# Nanobody design review: shikimate kinase from Verrucomicrobiota

Target shikimate kinase: MEHSQDRMKEQPLKNKRNLYLIGMMGTGKSAVGRIASEKLGLSYLDSDHVIETQTGISVQEIFTRFGENKFRKLEESFVKEGHDPDGNLVSCGGGLCIAAGMLERIKTMGLVICLWANPETILTRTRSDSNRPLLQVESPLAEIKRILAERESRYLSAHKVLSTENRSIEQVAQLVIEYYLEQAH

Starting nanobody, numbered sequentially along the chain: QVQLVESGGGLVQAGGSLRLSCAASGRKKRLVRVGWFRQAPGKEREFVAVVNLVFDITDYAHSVKGRFTISRDNAKNTVYLQMNSLKPEDTAVYYCAVKPLFGKSGDFLYWGQGTQVTVSS

Computed backbone of the complex, before any changes:
């Protein structure tokens, strides 16, 4: 029985390169990632959610009770052993790629696209989300700017940087899809 | 596959103590939880104690709190249940169970075969 053509059509992205979305909170990684993963036939993973589900403790509680370094080590474990080597779109927590070696590692594991937004846009998109421990401060805009300044050199070293300014979630997802498919060969 | 072996069970008089051990073997996977459960004849299996190995958080069933202590030896990859002030109501088969850090969803995925604890009056 030869169903190789039918199997290729029906098997979404078997052995397909992983796709990692990086960038600040509020850049639409989750919404964009869900649309892109569905259309590309990739399994969608959120690194923060996987860590929360597998450990049974929220990211906020990990930071509060055990500190940021404990969470960063869990992110390292997630990258090393917490997802399959292909077939996934991973929405990465904003700090995942920042520690030494982490960006370089995920760049060897798949395609890395950074979603970008200005600090004011991030503030607008995140002001109602009380579950972001790094924004539980007196001046959120100043804190967003400080965090972004610290991280931007890593984000800009992604394989591709896509601005979300003046684009719908669907428009950004389409750009992600087009770039991923272009890089397939 | 993780294989679990319990040991340390036996017969003890009320008021006495026992220490149960749970040793994991097979593929080395980082674990997030190790728990102890027990089942008395004619009853459903019940929770006894748990330790979260990532955060060193323990929790106990109300009926054993203050009498039982879960602990571990990281060098030996072994979890212990120290059972003090034992009562006849503690008589049961005791099981250990584990959850790997990453993998299939669920509270516990691998279970031991159990060790009998019998507390005589």
């Amino acid at each position: 029985m030869e169903h190789s053509q039918d199997r290729m059509k029906e098997q979404p992205l078997k052995n397909k390169r992983n796709l990692y979305l990086i960038g600040m909170m509020g850049t639409g990684k989750s919404a964009v990632g869900r649309i892109a993963s569905e259309k590309l036939g990739l399994s969608y993973l959120d690194s923060d959610h996987v860590i929360e589900t597998q450990t049974g403790i929220s990211v906020q509680e990990i930071f509060t009770r055990f500190g940021e370094n404990k969470f960063r080590k869990l992110e390292e474990s997630f990258v090393k052993e917490g997802h399959d080597p292909d077939g996934n779109l991973v929405s990465c927590g904003g700090g995942l790629c920042i520690a030494a070696g982490m960006l370089e590692r995920i760049k060897t594991m798949g395609l890395v696209i950074c979603l970008w937004a200005n600090p004011e846009t991030i503030l607008t998109r995140t002001r109602s989300d009380s579950n972001r421990p790094l924004l539980q401060v007196e001046s959120p805009l100043a804190e967003i700017k400080r965090i972004l300044a610290e991280r931007e050199s890593r984000y800009l070293s992604a394989h591709k940087v896509l601005s979300t300014e003046n684009r719908s979630i669907e428009q950004v997802a389409q750009l992600v899809i087009e770039y991923y498919l272009e890089q397939a060969h | 596959q993780v294989q679990l072996v319990e040991s340390g069970g036996g017969l003890v008089q009320a008021g006495g103590s026992l220490r149960l051990s749970c040793a994991a073997s097979g593929r080395k996977k980082r674990l997030v939880r190790v728990g102890w459960f027990r089942q008395a004849p004619g009853k459903e299996r019940e929770f006894v104690a748990v330790v979260n190995l990532v955060f060193d958080i323990t929790d106990y069933a109300h009926s054993v709190k203050g009498r039982f202590t879960i602990s571990r030896d990281n060098a030996k990859n072994t979890v212990y249940l120290q059972m003090n002030s034992l009562k006849p109501e503690d008589t049961a088969v005791y099981y250990c169970a584990v959850k790997p850090l990453f993998g299939k969803s669920g509270d516990f995925l691998y279970w031991g075969q159990g060790t009998q604890v019998t507390v005589s009056s």

All structures and effects on binding described here were computed from a model of the interface, and none was measured.

## Step 1: Binder positions 55 and 57

The first template, the starting nanobody, received isoleucine in place of Phe55 and asparagine in place of Ile57, both in CDR2. Phe55 had packed against the target's Thr55, Ile57, Ile62, Phe66, Lys70 and Leu74, while the binder's Ile57 touched target Phe66.

The result was a large predicted loss, with no reliable binding pose. Both edits removed nonpolar surface from a largely hydrophobic patch, so either could have been responsible.

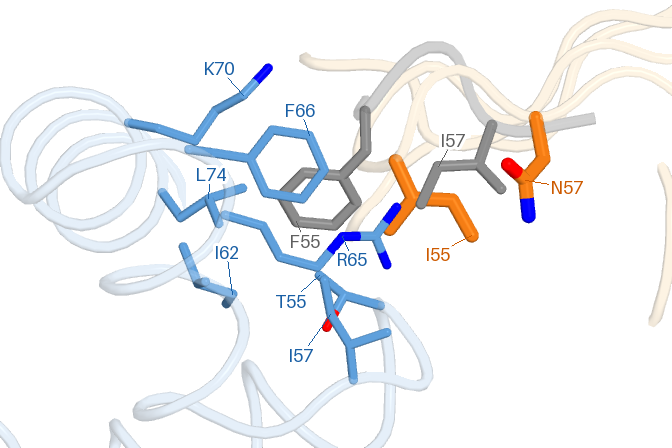
Binder Ile55 and Asn57 near target Thr55, Ile62, Phe66 and Leu74, with old side chains gray, new ones orange and target residues blue. In every panel, a dashed line is a polar contact in that particular model; only those that persist from model to model count as bonds in the text.

## Step 2: Binder position 55

Leucine went in place of Phe55, changing only the ring that lay between target Thr55, Phe66 and Leu74.

It scored far below the template and could not be placed confidently. Leucine is also hydrophobic, so the patch probably needed the ring's size and flat shape.

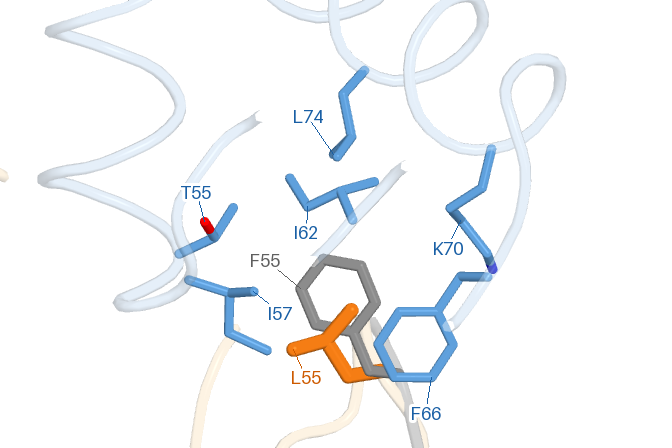
Leucine in place of Phe55, laid onto the earlier pose, with target Thr55, Phe66 and Leu74.

## Step 3: Binder positions 54 and 99

This step put isoleucine in place of Val54 (CDR2) and leucine in place of Lys99 (CDR3). Val54 had packed on target Leu74 and hydrogen-bonded through its backbone to Lys70; Lys99 had hydrogen-bonded to target Gln54.

The pair was predicted to diminish binding sharply, and no dependable pose emerged. Leucine cannot make lysine's side-chain bond and isoleucine may have crowded Leu74, but their effects were not separated.

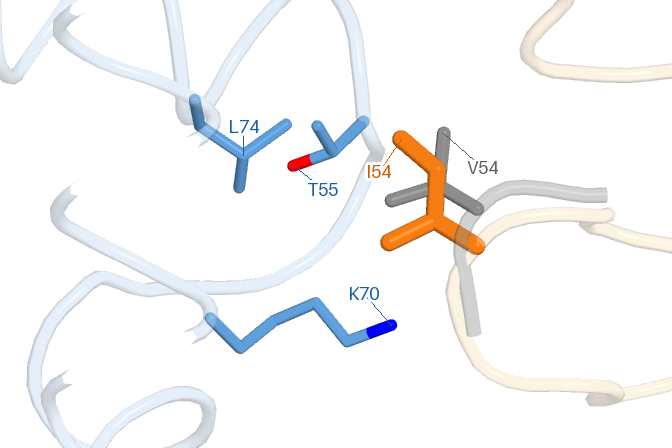
Isoleucine in place of Val54, beside target Thr55, Lys70 and Leu74.

## Step 4: Binder positions 55 and 102

The edits were glycine in place of Phe55 and methionine in place of Phe102. While Phe55 covered the patch around target Phe66, Phe102 in CDR3 had packed against target Val50, Gln54, Ser77, Phe78, Glu81 and Gly82.

The predicted effect was strongly negative, leaving the pose uncertain. Removing both rings together likely stripped away much of the interface's packing.

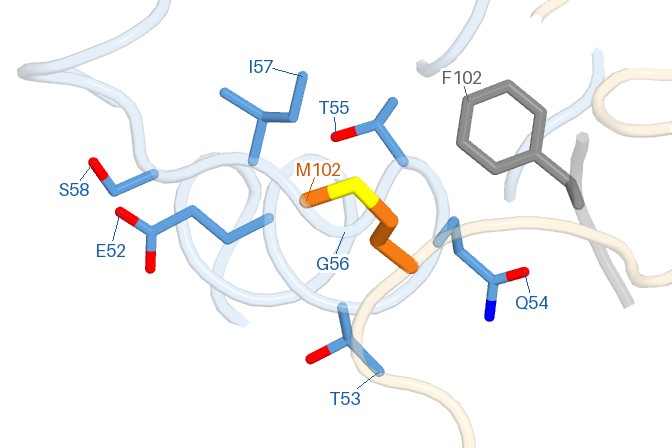
Methionine in place of Phe102, laid onto the earlier pose, with target Thr53, Gln54, Thr55 and Ile57.

## Step 5: Binder position 102

Tyrosine in place of Phe102 added a hydroxyl to the ring that sat against target Val50 and Phe78.

This was predicted to be very harmful, and the model found no convincing pose. The pocket may have lacked room or a bonding partner for the hydroxyl.

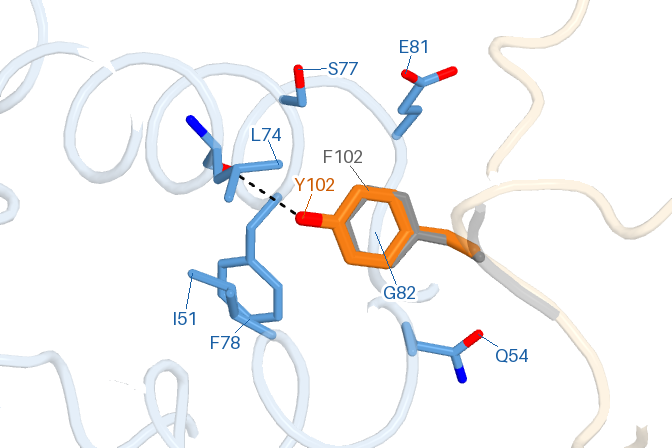
Tyrosine in place of Phe102, near target Gln54, Ser77, Phe78 and Glu81.

## Step 6: Binder positions 30 and 32

CDR1 received serine in place of Arg30 and phenylalanine in place of Val32. Arg30 had hydrogen-bonded to target Ser77, and Val32 had rested on target Thr55.

The pair gave a large predicted gain and became the template. Ser30 hydrogen-bonded to target Glu81, including through the backbone, and Phe32 kept the Thr55 contact. Binder Leu101 now met target Leu74, while Phe55 lost touch with Ile62 and Leu74. A short polar residue and a broader nonpolar one may have seated the loop better, though neither edit could be credited alone.

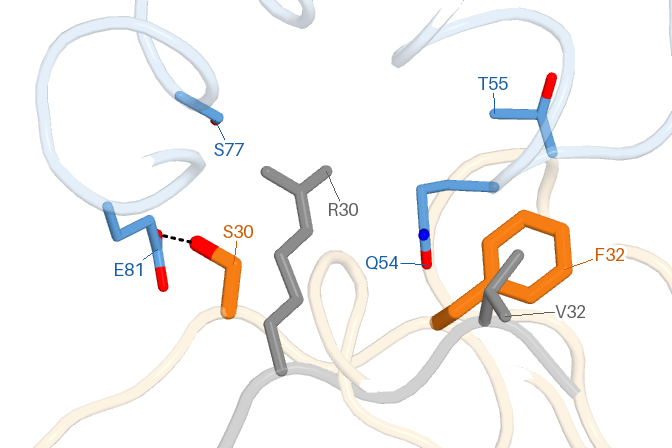
Serine in place of Arg30 and phenylalanine in place of Val32, with target Thr55, Ser77 and Glu81.

## Step 7: Binder position 106

Leucine was tried in place of Gly106, a CDR3 residue with no consistent target contact.

The edit was predicted to boost binding and was carried into the template. Leu106 packed on target Thr53 and Gln54, and Phe55 regained Ile62 and Leu74. The new side chain probably covered helix surface that glycine had left bare.

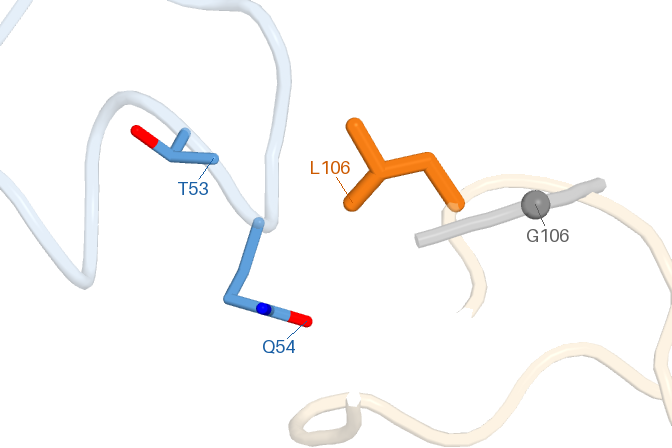
Leucine in place of Gly106, beside target Thr53 and Gln54.

## Step 8: Binder positions 55 and 106

This step combined tyrosine in place of Phe55 with alanine in place of Leu106. The old residues had covered the target's Phe66 patch and its Thr53 and Gln54, respectively.

The variant scored far below the template, without a trustworthy pose. A hydroxyl in the nonpolar patch, lost packing at position 106, or both could explain this.

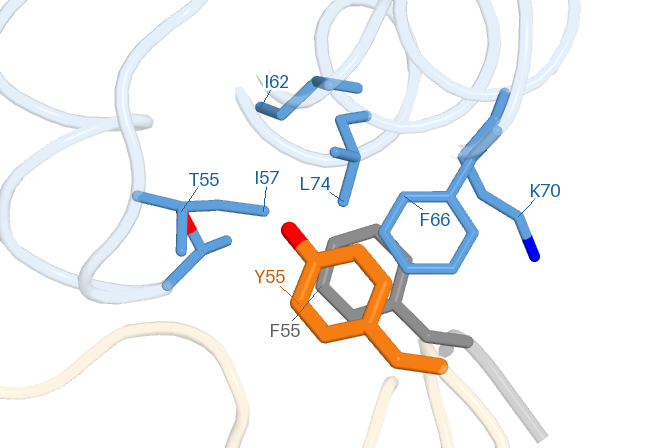
Tyrosine in place of Phe55, among target Ile57, Ile62, Phe66 and Leu74.

## Step 9: Binder positions 29 and 102

Glutamate went in place of Lys29 (CDR1), and isoleucine in place of Phe102. Lys29 had only grazed target Glu81, whereas Phe102 filled the pocket by target Phe78.

A large predicted loss followed, and the pose was unresolved. Branched isoleucine may have fitted the pocket poorly, and glutamate may have repelled Glu81.

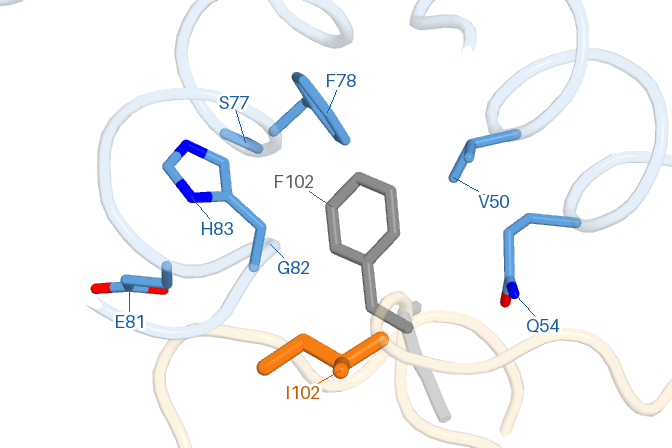
Isoleucine in place of Phe102, near target Val50, Phe78 and Glu81.

## Step 10: Binder positions 32 and 33

The CDR1 edits were leucine in place of Phe32, which lay on target Thr55, and aspartate in place of Arg33, which had no lasting contact.

The pair was predicted to be harmless, and the template stayed. Leu32 still touched Thr55, and Asp33 made no steady contact. Binder Phe102 picked up target Ile51, while Lys99 lost its bond to Gln54. Position 32 apparently did not require a ring.

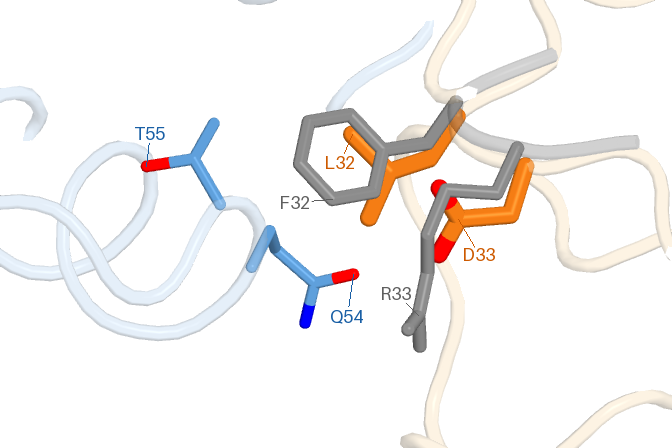
Leucine in place of Phe32 and aspartate in place of Arg33, with target Gln54 and Thr55.

## Step 11: Binder position 102

Methionine in place of Phe102 was now tested alone, replacing the ring that reached from target Val50 and Gln54 to Gly82.

The predicted effect was heavily negative. Met102 kept target Ser77, Phe78, Glu81 and Gly82 but missed Val50 and Gln54. In CDR2, Val54 also lost target Leu74, and Phe55 lost Ile62. A slender, flexible chain seemed unable to span the pocket as phenylalanine had.

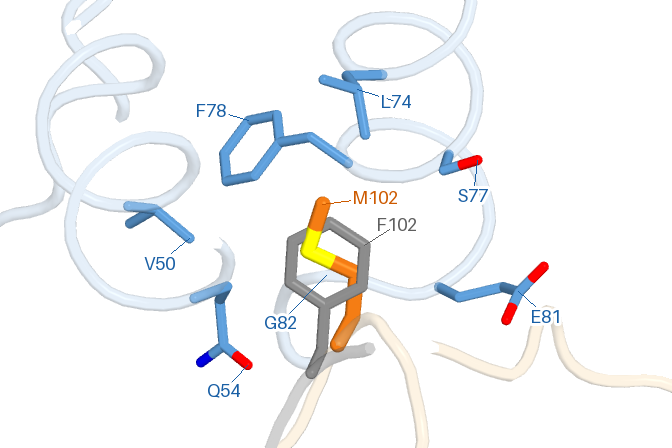
Methionine in place of Phe102, with target Val50, Gln54, Phe78 and Glu81.

## Step 12: Binder positions 28 and 103

This step placed arginine in place of Lys28 (CDR1) and leucine in place of Gly103 (CDR3). Lys28 had brushed target Glu81, and the Gly103 backbone had hydrogen-bonded to target Gln54.

Together they were predicted to diminish binding greatly. Arg28 stayed marginal, but Leu103 lost the bond and scarcely met Gln54. Binder Leu106 also left Gln54, and Phe55 left Ile62 and Leu74. Added bulk at 103 was the likelier cause, although it was not isolated.

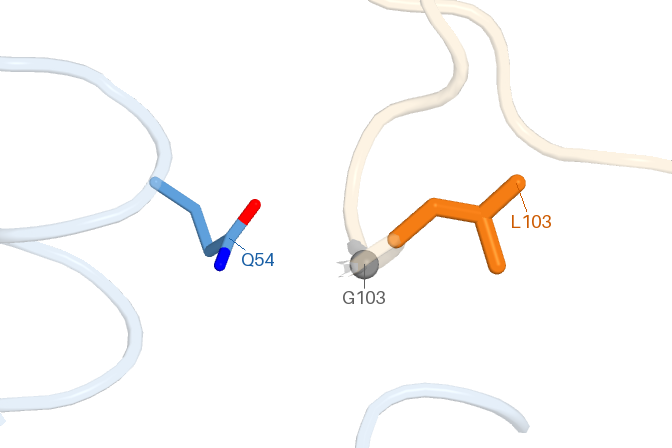
Leucine in place of Gly103, beside target Gln54.

## Step 13: Binder position 101

Tryptophan went in place of Leu101, the CDR3 residue resting on target Leu74.

It scored far below the template, with no credible pose. The indole was probably too bulky for a space that suited leucine.

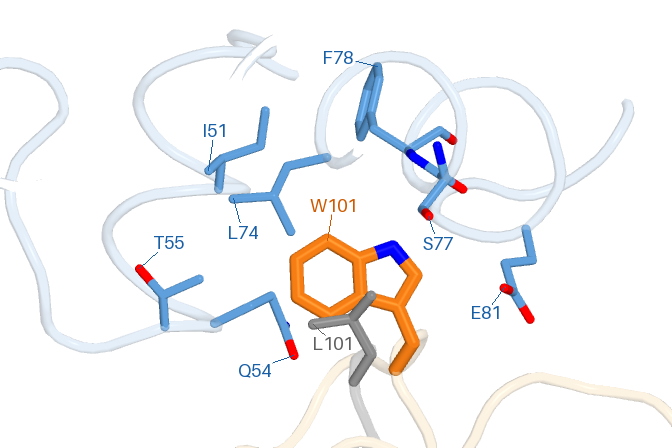
Tryptophan in place of Leu101, near target Thr55, Leu74, Ser77 and Phe78.

## Step 14: Binder position 28

The edit was leucine in place of Lys28, which had made only glancing contact with target Glu81.

The predicted effect was neutral, and the template was retained. Leu28 formed no stable contact, suggesting that this position lay outside the working interface.

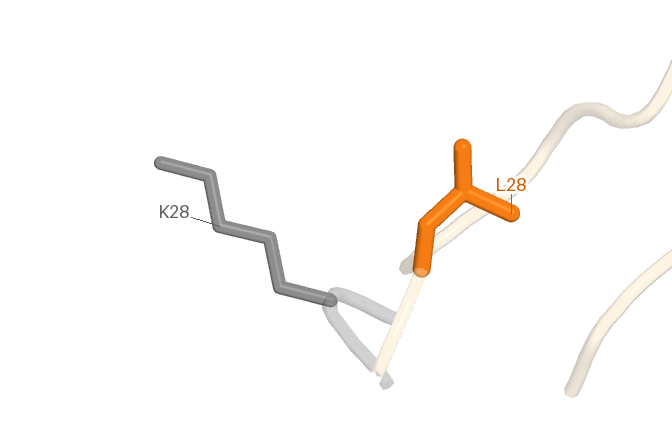
Leucine in place of Lys28, with no target residue close enough to draw.

## Step 15: Binder position 101

Asparagine in place of Leu101 changed the side chain packed against target Leu74.

This brought a large predicted loss and no well-defined pose. Asparagine is near leucine's size but polar; together with the tryptophan result, this suggested a need for both moderate size and hydrophobicity.

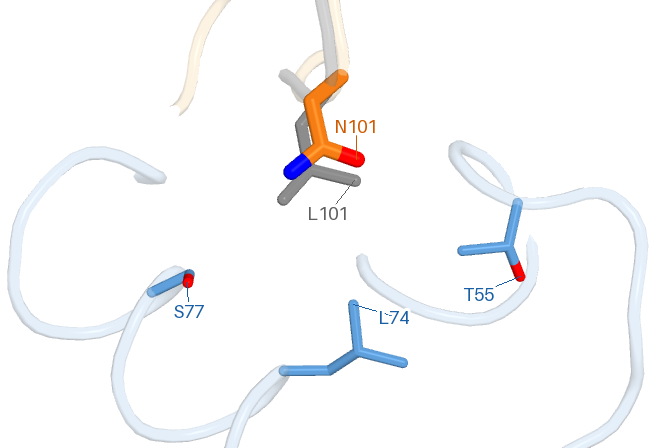
Asparagine in place of Leu101, laid onto the earlier pose, with target Thr55, Leu74 and Ser77.

## Step 16: Binder position 55

Asparagine was tried in place of Phe55, whose ring touched target Ile57, Ile62, Phe66 and their neighbours.

It was predicted to be severely harmful, and the binder could not be positioned reliably. A small amide was presumably a poor match for this broad, oily surface.

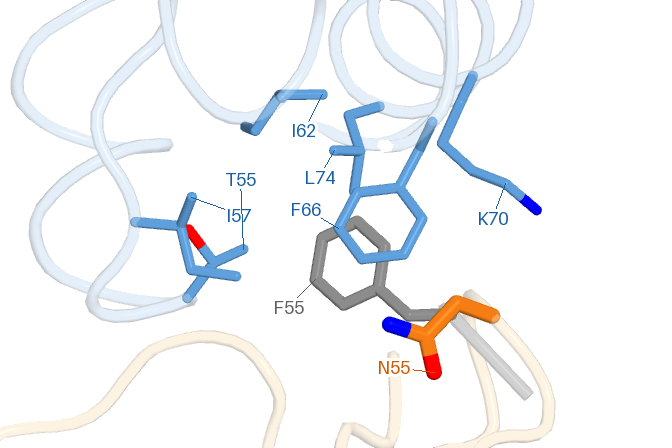
Asparagine in place of Phe55, laid onto the earlier pose, with target Ile57, Ile62 and Phe66.

## Step 17: Binder position 55

Leucine in place of Phe55 was repeated on the template carrying Ser30, Phe32 and Leu106, where the ring still spanned the target's Phe66 patch.

Again it scored far below the template. This time a pose emerged, in which Leu55 kept target Ile57 and Phe66 but lost Thr55, Ile62, Lys70 and Leu74. Leucine appeared to cover only part of the patch.

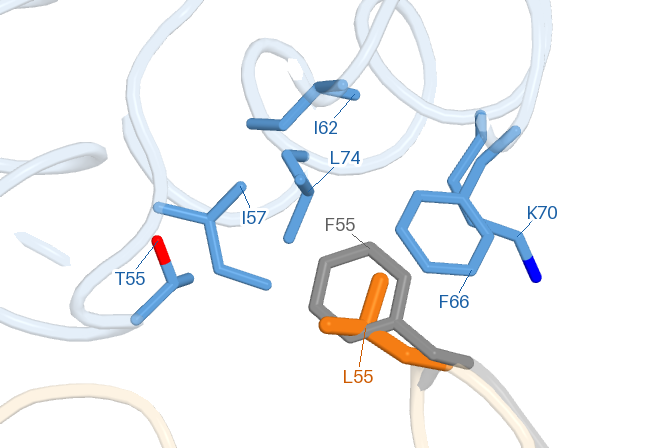
Leucine in place of Phe55, among target Thr55, Ile57, Ile62, Phe66, Lys70 and Leu74.

## Step 18: Binder positions 30 and 32

CDR1 took lysine in place of Ser30, which had hydrogen-bonded to target Glu81, and tyrosine in place of Phe32, which had packed on target Thr55.

The pair scored about level with the template and was not kept. Lys30 retained only the backbone bond to Glu81, while Tyr32 packed on Thr55 and hydrogen-bonded to its backbone. The lost and gained bonds may have offset each other.

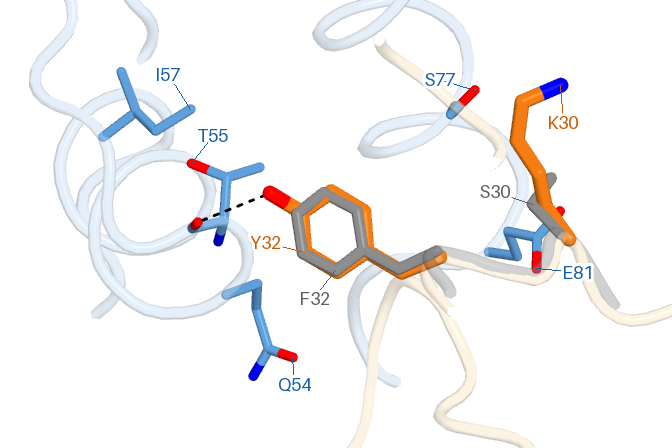
Lysine in place of Ser30 and tyrosine in place of Phe32, with target Thr55, Ser77 and Glu81.

## The final design and what the target wants

The best design was the step 7 template, carrying Ser30, Phe32 and Leu106. It scored far above the start, and its predicted interface was moderately confident.

Final sequence: QVQLVESGGGLVQAGGSLRLSCAASGRKKSLFRVGWFRQAPGKEREFVAVVNLVFDITDYAHSVKGRFTISRDNAKNTVYLQMNSLKPEDTAVYYCAVKPLFGKSLDFLYWGQGTQVTVSS

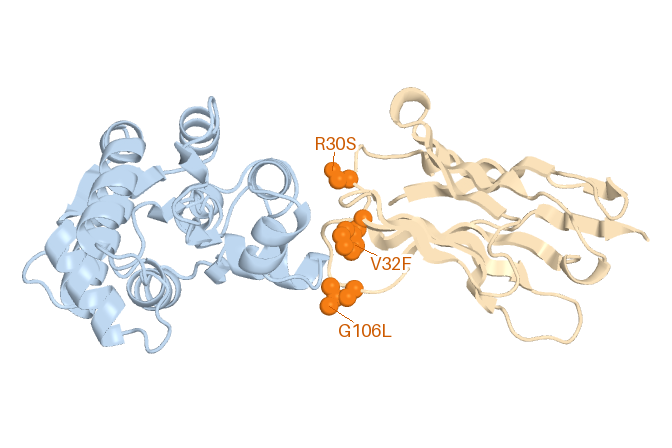
The final complex, with the target pale blue, the binder pale orange and side chains that differ from the start as orange spheres.

The predictions favored phenylalanine at binder position 55, on the patch around target Ile62, Phe66 and Leu74, and at 102, in the pocket by target Val50 and Phe78. Every variant that replaced either ring, even with tyrosine, gave a large predicted loss.

Around these anchors, they favored leucine at 101 against target Leu74 and at 106 against Thr53 and Gln54. Gly103, with its backbone bond to Gln54, looked worth keeping, as did binder Val54, Ile57 and Lys99, though these were changed only in pairs. CDR1 was more tolerant: the predictions favored a backbone bond from position 30 to target Glu81 and a leucine or aromatic residue at 32 on Thr55, while 28 and 33 seemed to matter little. They argued against smaller or more polar residues at either anchor, a bulky or polar residue at 101 and, less certainly, added bulk at 103.